# Varying a minibinder against orange carotenoid protein

The target was orange carotenoid protein from Cyanophyceae.

Target sequence: MNAISQLENSVLSATQLFKSLSVDDQLALLWYVYTEMGRSITPAAPGAARMQFAEGVLNQIKQMSHSQQLEVMRDLAGKRNTPISRSYGIWSINTKLAFWFELSELMVQGFVAPMPPNYQPSRDVVQVLESIKELDFGQQITVLRNSVANMGVDPFTE

Starting binder sequence: PSLEDKFINKMILFQYYVERDIPLSGEQYKKFLEIFEAFAKENPDDEMVKFYLKELKKYYAKYQ

Backbone model:
């Protein structure tokens, strides 16, 4: 097995571990990745001109109560078929990743609640976070892209 | 389907076209416009439909 294949296996492994997490653990992991690593990672997605729809959804979320914000995030990660999930589902992967980074910035600013009030992370969240930390920057972005790509509902393929 | 359901479905289809740089034909534009305007007329204070009407017109004009 060459070094490229081992690096690809590490990315695949971290992605599969993420996808095995519960919905709330996935949301927590995205938040922890942002707070521990993502503030130095610019959410510069190719085709940034496509952000107008993601920004529209972010603005809607800002106007919601914290419990409604949490339900939207759970709908996305849990693939519940809502209008927001269907919009997200047809976005490019870069737009999806940029959406989560911008949502995390809103959490830092206090406009969005980052986690359920009584959330306690599972041990698996720590394991996945540590697995992602061991990857280089490009691999970390690839894991994050793969992890958020399947969220929401694409009404044209699902 | 209700007018609201028609709007939501068309709004998502419109986003699909924009995300993939698919130009709208004049006939497709008229179909989107018809539903968006009908929903806006019945919901004059709805900021979402106002946003999508603006985006629809802007996107169509881009390819004229």
């Amino acid at each position: 097995m060459n070094a490229i294949s081992q690096l690809e296996n590490s990315v695949l492994s971290a992605t599969q571990l993420f996808k095995s997490l519960s919905v709330d653990d996935q949301l927590a992991l995205l938040w922890y990745v942002y707070t521990e690593m993502g503030r130095s990672i610019t959410p510069a997605a190719p085709g940034a001109a496509r952000m107008q729809f993601a920004e529209g959804v972010l603005n809607q979320i800002k106007q919601m109560s914290h419990s409604q914000q949490l339900e939207v995030m759970r709908d996305l990660a849990g693939k519940r078929n809502t209008p927001i999930s269907r919009s997200y589902g047809i976005w490019s992967i870069n737009t999806k990743l940029a959406f989560w980074f911008e949502l995390s910035e809103l959490m830092v600013q206090g406009f969005v609640a980052p986690m359920p009030p009584n959330y306690q992370p599972s041990r698996d969240v720590v394991q996945v976070l540590e697995s992602i930390k061991e990857l280089d920057f490009g691999q970390q972005i690839t894991v994050l892209r793969n992890s958020v790509a399947n969220m929401g509902v694409d009404p044209f393929t699902e | 389907p209700s007018l609201e359901d028609k709007f939501i479905n068309k709004m998502i289809l419109f986003q699909y076209y924009v995300e993939r740089d698919i130009p709208l034909s004049g006939e497709q534009y008229k179909k989107f416009l018809e539903i968006f305007e009908a929903f806006a007329k019945e919901n004059p204070d709805d900021e979402m439909v106002k946003f999508y009407l603006k985006e629809l017109k802007k996107y169509y004009a881009k390819y004229q």

Every structure and binding outcome described here was predicted by computation, and none was measured.

## Helix 1 and the target around Pro83, Ile90 and Phe156

With glutamine in place of Arg20, the binder was likely looser than the reference, meaning the best design so far, here the starting one. Arg20, on the binder's first helix, had hydrogen-bonded to the backbone of target Ile90. The variant had no reliable pose, but the shorter, uncharged glutamine may have made that bond less well.

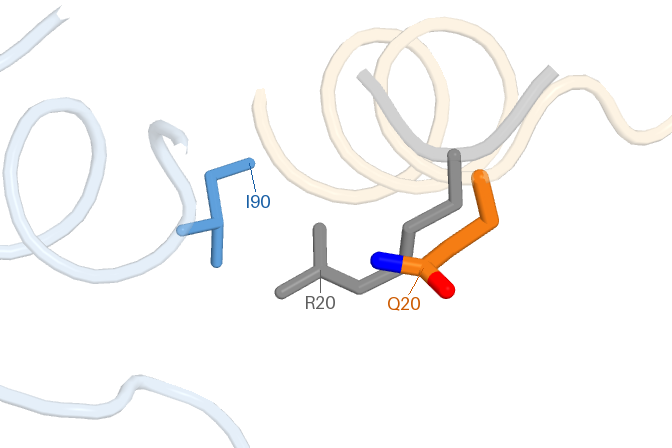
Glutamine in place of Arg20 near target Ile90, with the old side chain gray, the new one orange and target residues blue. These views use one predicted model apiece and draw its polar contacts as dashes; the text counts only contacts that most of the models share.

Histidine in place of Leu13 was evaluated next, and this binder was predicted to bind about as strongly as the reference. Both side chains rested against target Phe156, suggesting that a polar ring could stand in for leucine there. The reference stayed unchanged.

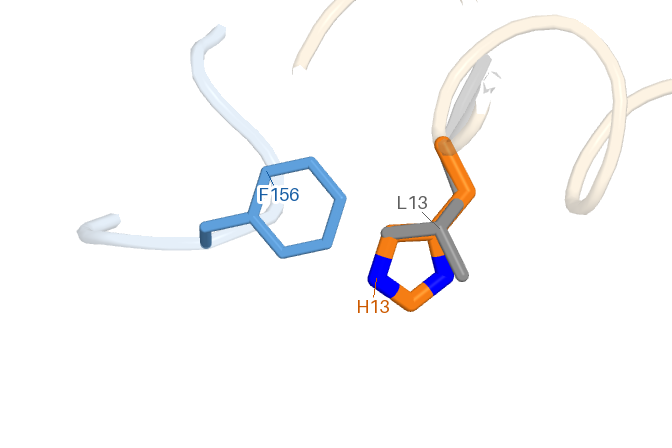
Histidine in place of Leu13, with target Phe156.

Predicted affinity was reduced with asparagine in place of Ile8. The isoleucine had lain against target Pro83, and the variant could not be placed with confidence. A polar amide was probably a poor partner for proline's hydrocarbon ring.

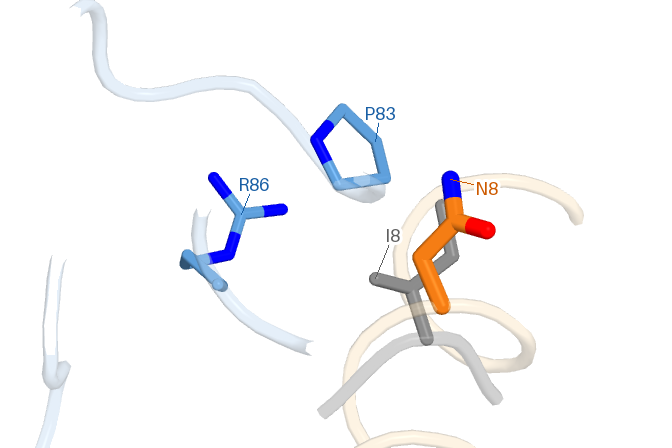
Asparagine in place of Ile8, with target Pro83 and Arg86.

Arginine in place of Gln15, set against the reference, gave much weaker predicted binding. Gln15 had packed against target Phe53 while hydrogen-bonding to Ser87 and Trp91. No dependable pose emerged, though a longer, charged side chain plausibly could not satisfy all three partners.

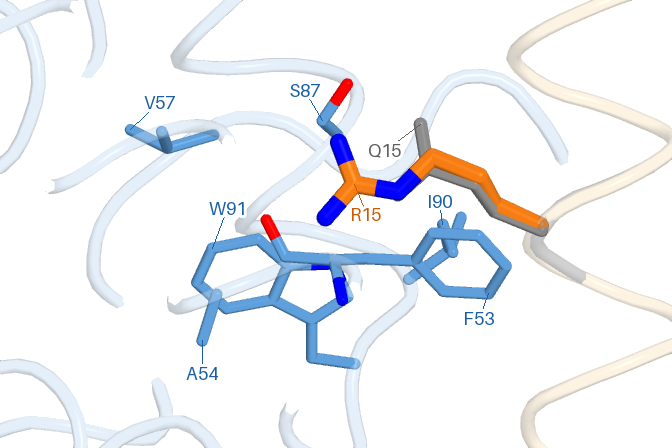
Arginine in place of Gln15, overlaid on the reference pose, with target Phe53, Ser87 and Trp91.

Versus the reference, the variant with aspartate in place of Glu19 was probably a far weaker binder. Glu19 had leaned on target Arg50 and Trp91 and hydrogen-bonded to the backbone of Ser92. The variant's pose was uncertain, but aspartate keeps the charge and is one carbon shorter, so reach appeared to matter.

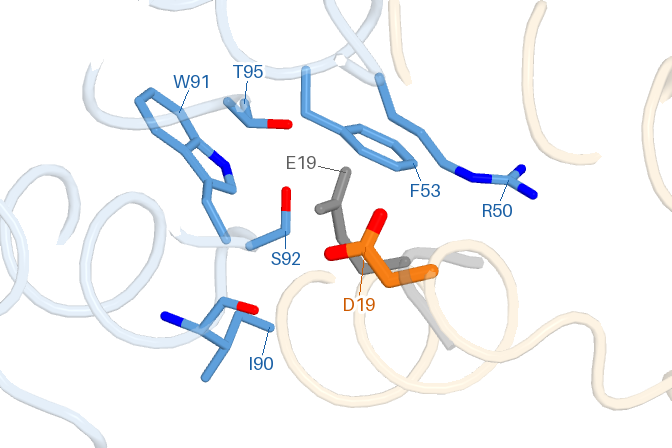
Aspartate in place of Glu19, with target Arg50, Trp91 and Ser92.

## Helix 3 beside target Phe53

Methionine in place of Tyr52 could be regarded as neutral for predicted binding. On the binder's third helix, it lay against target Phe53 just as tyrosine had, so the contact seemed not to require an aromatic ring. The reference kept tyrosine.

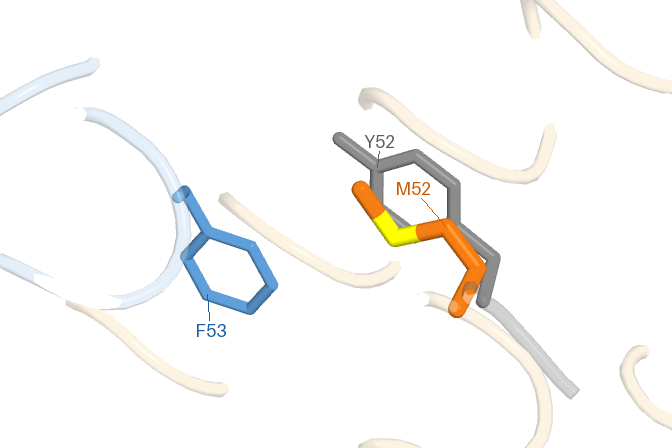
Methionine in place of Tyr52, with target Phe53.

With leucine in place of Phe51, the binder was likely far tighter than the reference. Phenylalanine had packed against target Gln52 and Phe53, whereas leucine only grazed Gln52 and Gly56. Lighter contact did not itself explain the gain, although the smaller side chain may have let the helices settle better. This variant became the reference.

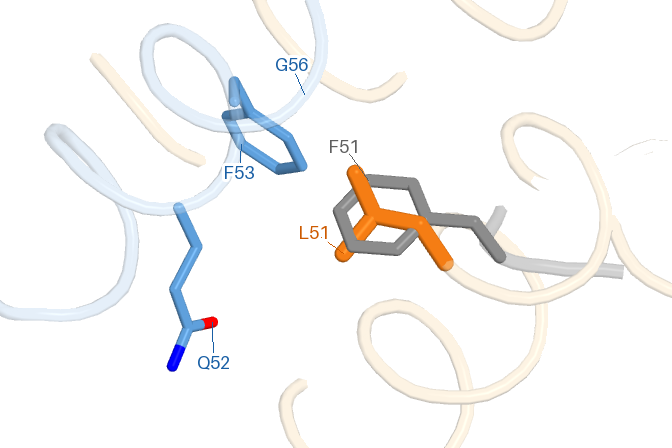
Leucine in place of Phe51, with target Gln52, Phe53 and Gly56.

## Target Pro83 and Arg86

Aspartate in place of Ile8 produced a binder predicted to bind much more weakly than the new reference. Aspartate still touched target Pro83, and binder Ile12 gained a contact with target Ser87. Taken with the asparagine result, this suggested that position 8 needed a nonpolar surface, even with target Arg86 nearby.

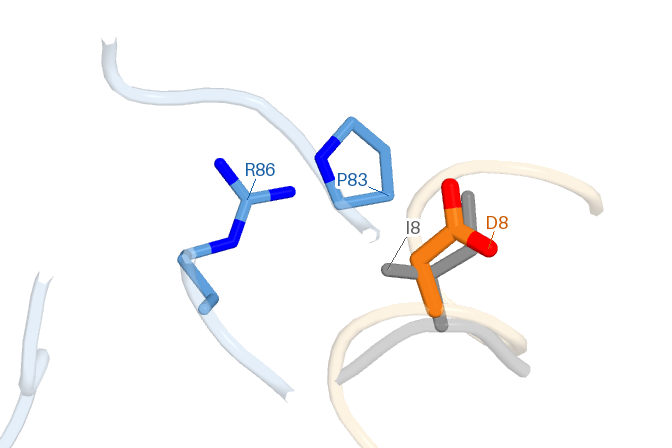
Aspartate in place of Ile8, with target Pro83 and Arg86.

Predicted affinity with phenylalanine in place of Ile12 was sharply reduced. In the reference, Ile12 sat against target Arg86 and Phe156. The variant lacked a trustworthy pose, perhaps because the rigid ring was too bulky for that space.

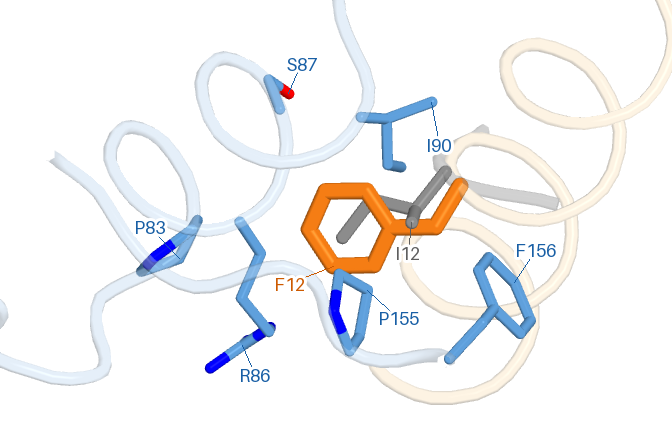
Phenylalanine in place of Ile12, with target Arg86 and Phe156.

## The target from Arg50 to Gly56 and around Trp91

Tyrosine in place of Leu51, compared with the reference, was much weaker in the prediction. Leucine had just brushed target Gln52 and Gly56, and the variant's placement was unresolved. Both aromatic residues fared worse than leucine here, consistent with limited room.

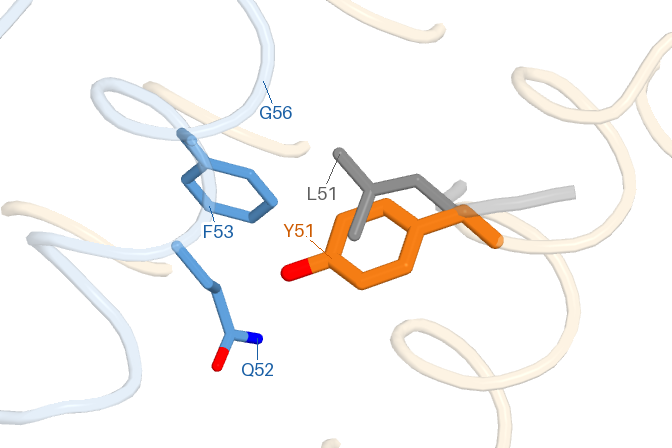
Tyrosine in place of Leu51, with target Gln52, Phe53 and Gly56.

Versus the reference, the variant with arginine in place of Glu19 was probably much the weaker binder. It gave no convincing pose. The mutation put a positive charge where glutamate had met target Arg50, and likely also gave up the hydrogen bond to the Ser92 backbone.

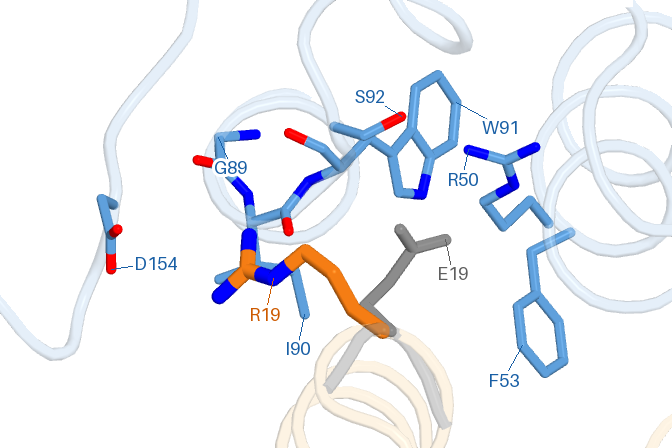
Arginine in place of Glu19, overlaid on the reference pose, with target Arg50, Trp91 and Ser92.

Serine in place of Glu19 amounted to a downgrade in predicted binding. It only skimmed target Arg50 and Ile90, losing the Trp91 contact and the Ser92 hydrogen bond. Binder Arg20 also lost its bond to the backbone of target Ile90. Serine's setback was milder than aspartate's or arginine's, so charge alone seemed not to govern this site; glutamate's length and hydrogen bonding probably mattered together.

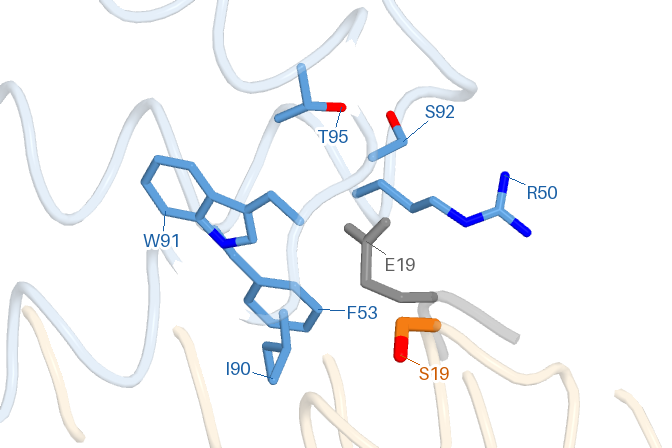
Serine in place of Glu19, with target Arg50, Ile90, Trp91 and Ser92.

With arginine in place of Tyr52, the binder was likely far looser than the reference. Tyrosine had rested on target Phe53, and the variant found no assured position. A long, charged side chain may have suited this hydrophobic contact poorly.

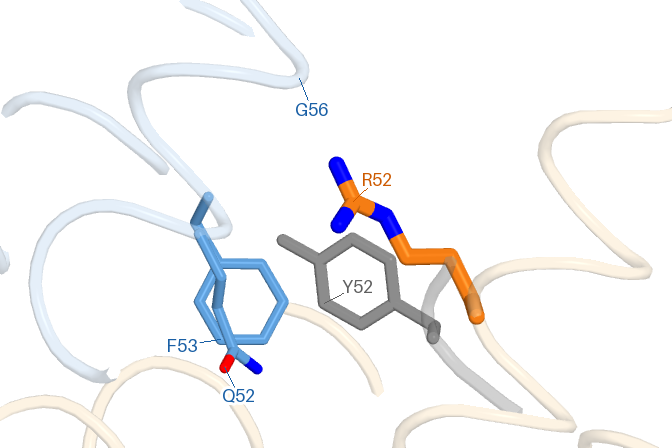
Arginine in place of Tyr52, with target Gln52, Phe53 and Gly56.

Histidine in place of Tyr52 gave a binder predicted to bind much more strongly than the reference. Histidine kept the same partner, target Phe53, so the contacts left the gain unexplained. Its compact, largely uncharged ring may simply have fitted better. This variant, carrying Leu51 and His52, became the reference.

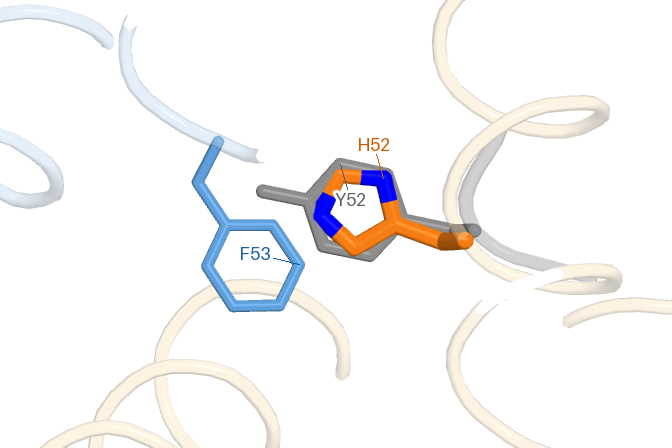
Histidine in place of Tyr52, with target Phe53.

Predicted affinity fell steeply with isoleucine in place of Gln15. Isoleucine packed against target Phe53 and Ile90, while binder Ile12 and Glu19 picked up contacts with target Phe156 and Arg50, respectively. The hydrogen bonds to target Ser87 and Trp91 were gone, however, and the added packing apparently could not replace them.

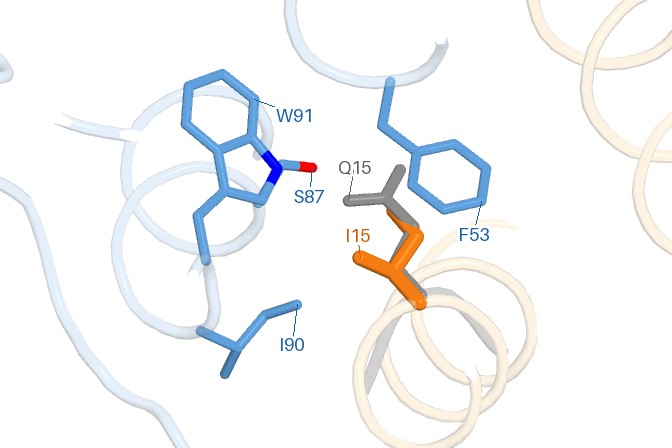
Isoleucine in place of Gln15, with target Phe53, Ser87, Ile90 and Trp91.

Arginine in place of the binder's Glu55, against the reference, came out much weaker in predicted binding. This helix 3 glutamate had lain against target Gln52 and Phe53. Without a reliable pose for the variant, the effects of reversed charge and added bulk could not be separated.

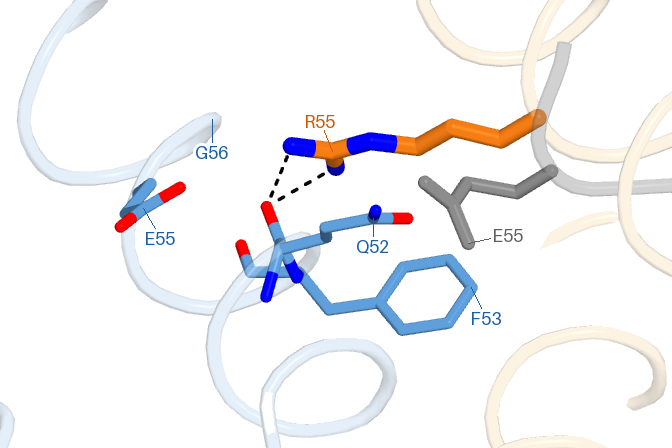
Arginine in place of binder Glu55, with target Gln52, Phe53 and Gly56.

## Helix 1 against target Phe53 and Arg86

Versus the reference, the variant with leucine in place of Phe14 was probably an equally good binder. Phenylalanine had touched target Phe53, while leucine made no consistent contact with the target. That contact seemed dispensable, perhaps because other binder residues also covered Phe53. The reference retained Phe14.

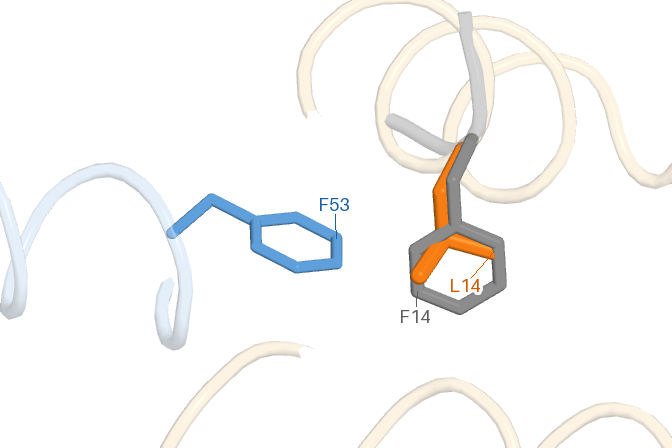
Leucine in place of Phe14, with target Phe53.

Valine in place of Ile12 could be read as a neutral mutation for predicted binding. Valine kept the contact with target Arg86 and also met Phe156. The site apparently accepted a slightly smaller branched side chain, in contrast to phenylalanine. Ile12 stayed in the reference.

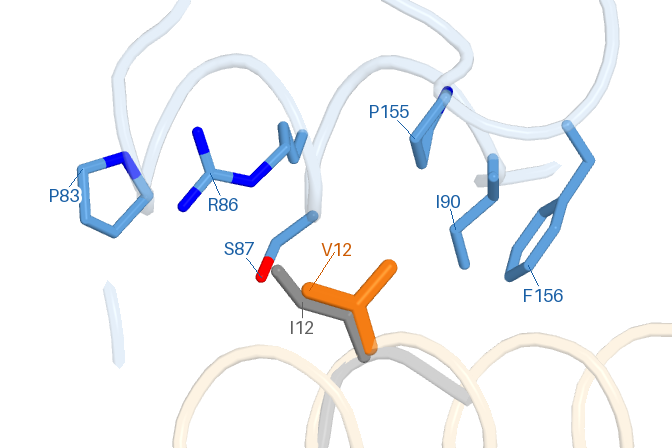
Valine in place of Ile12, with target Arg86 and Phe156.

## What the target wants from a binder

The best design carried leucine in place of Phe51 and histidine in place of Tyr52. It was predicted to bind far more strongly than the starting design, with a confidently modelled interface.

Final binder sequence: PSLEDKFINKMILFQYYVERDIPLSGEQYKKFLEIFEAFAKENPDDEMVKLHLKELKKYYAKYQ

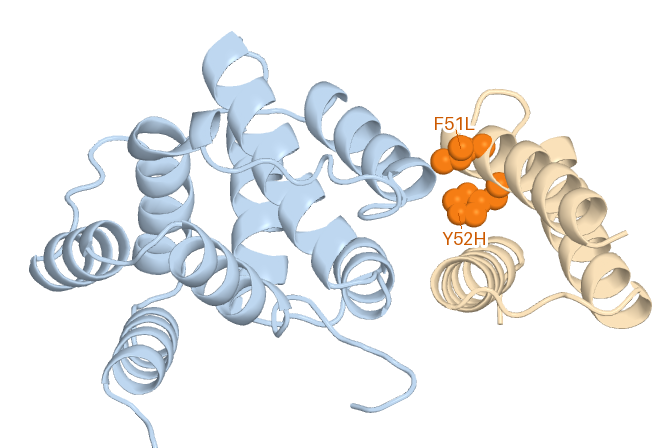
The final complex, with the target pale blue, the binder pale orange and the side chains that differ from the start as orange spheres.

On helix 1, the predictions favored a precise polar core: Gln15 bonded to target Ser87 and Trp91, Glu19 to the Ser92 backbone, and Arg20 to the Ile90 backbone. Every replacement tried at these positions lowered predicted affinity. Around that core, they favored nonpolar Ile8 against target Pro83 and isoleucine or valine at position 12 against Arg86, while positions 13 and 14 each tolerated a substitution. Binder Tyr16 against target Ile90 and Phe156, Val18 against Phe53, Met48 against Gly56 and Gln60, and the salt bridge from Asp21 to target Arg50 also featured in the final interface but were never varied.

On helix 3, the predictions favored modest size near target Phe53: leucine at position 51 and histidine at 52, with glutamate kept at 55. They argued against large aromatic rings at 12 and 51, asparagine or aspartate at 8, a shortened side chain at 19, a purely hydrophobic one at 15, and arginine at 15, 19, 52 or 55.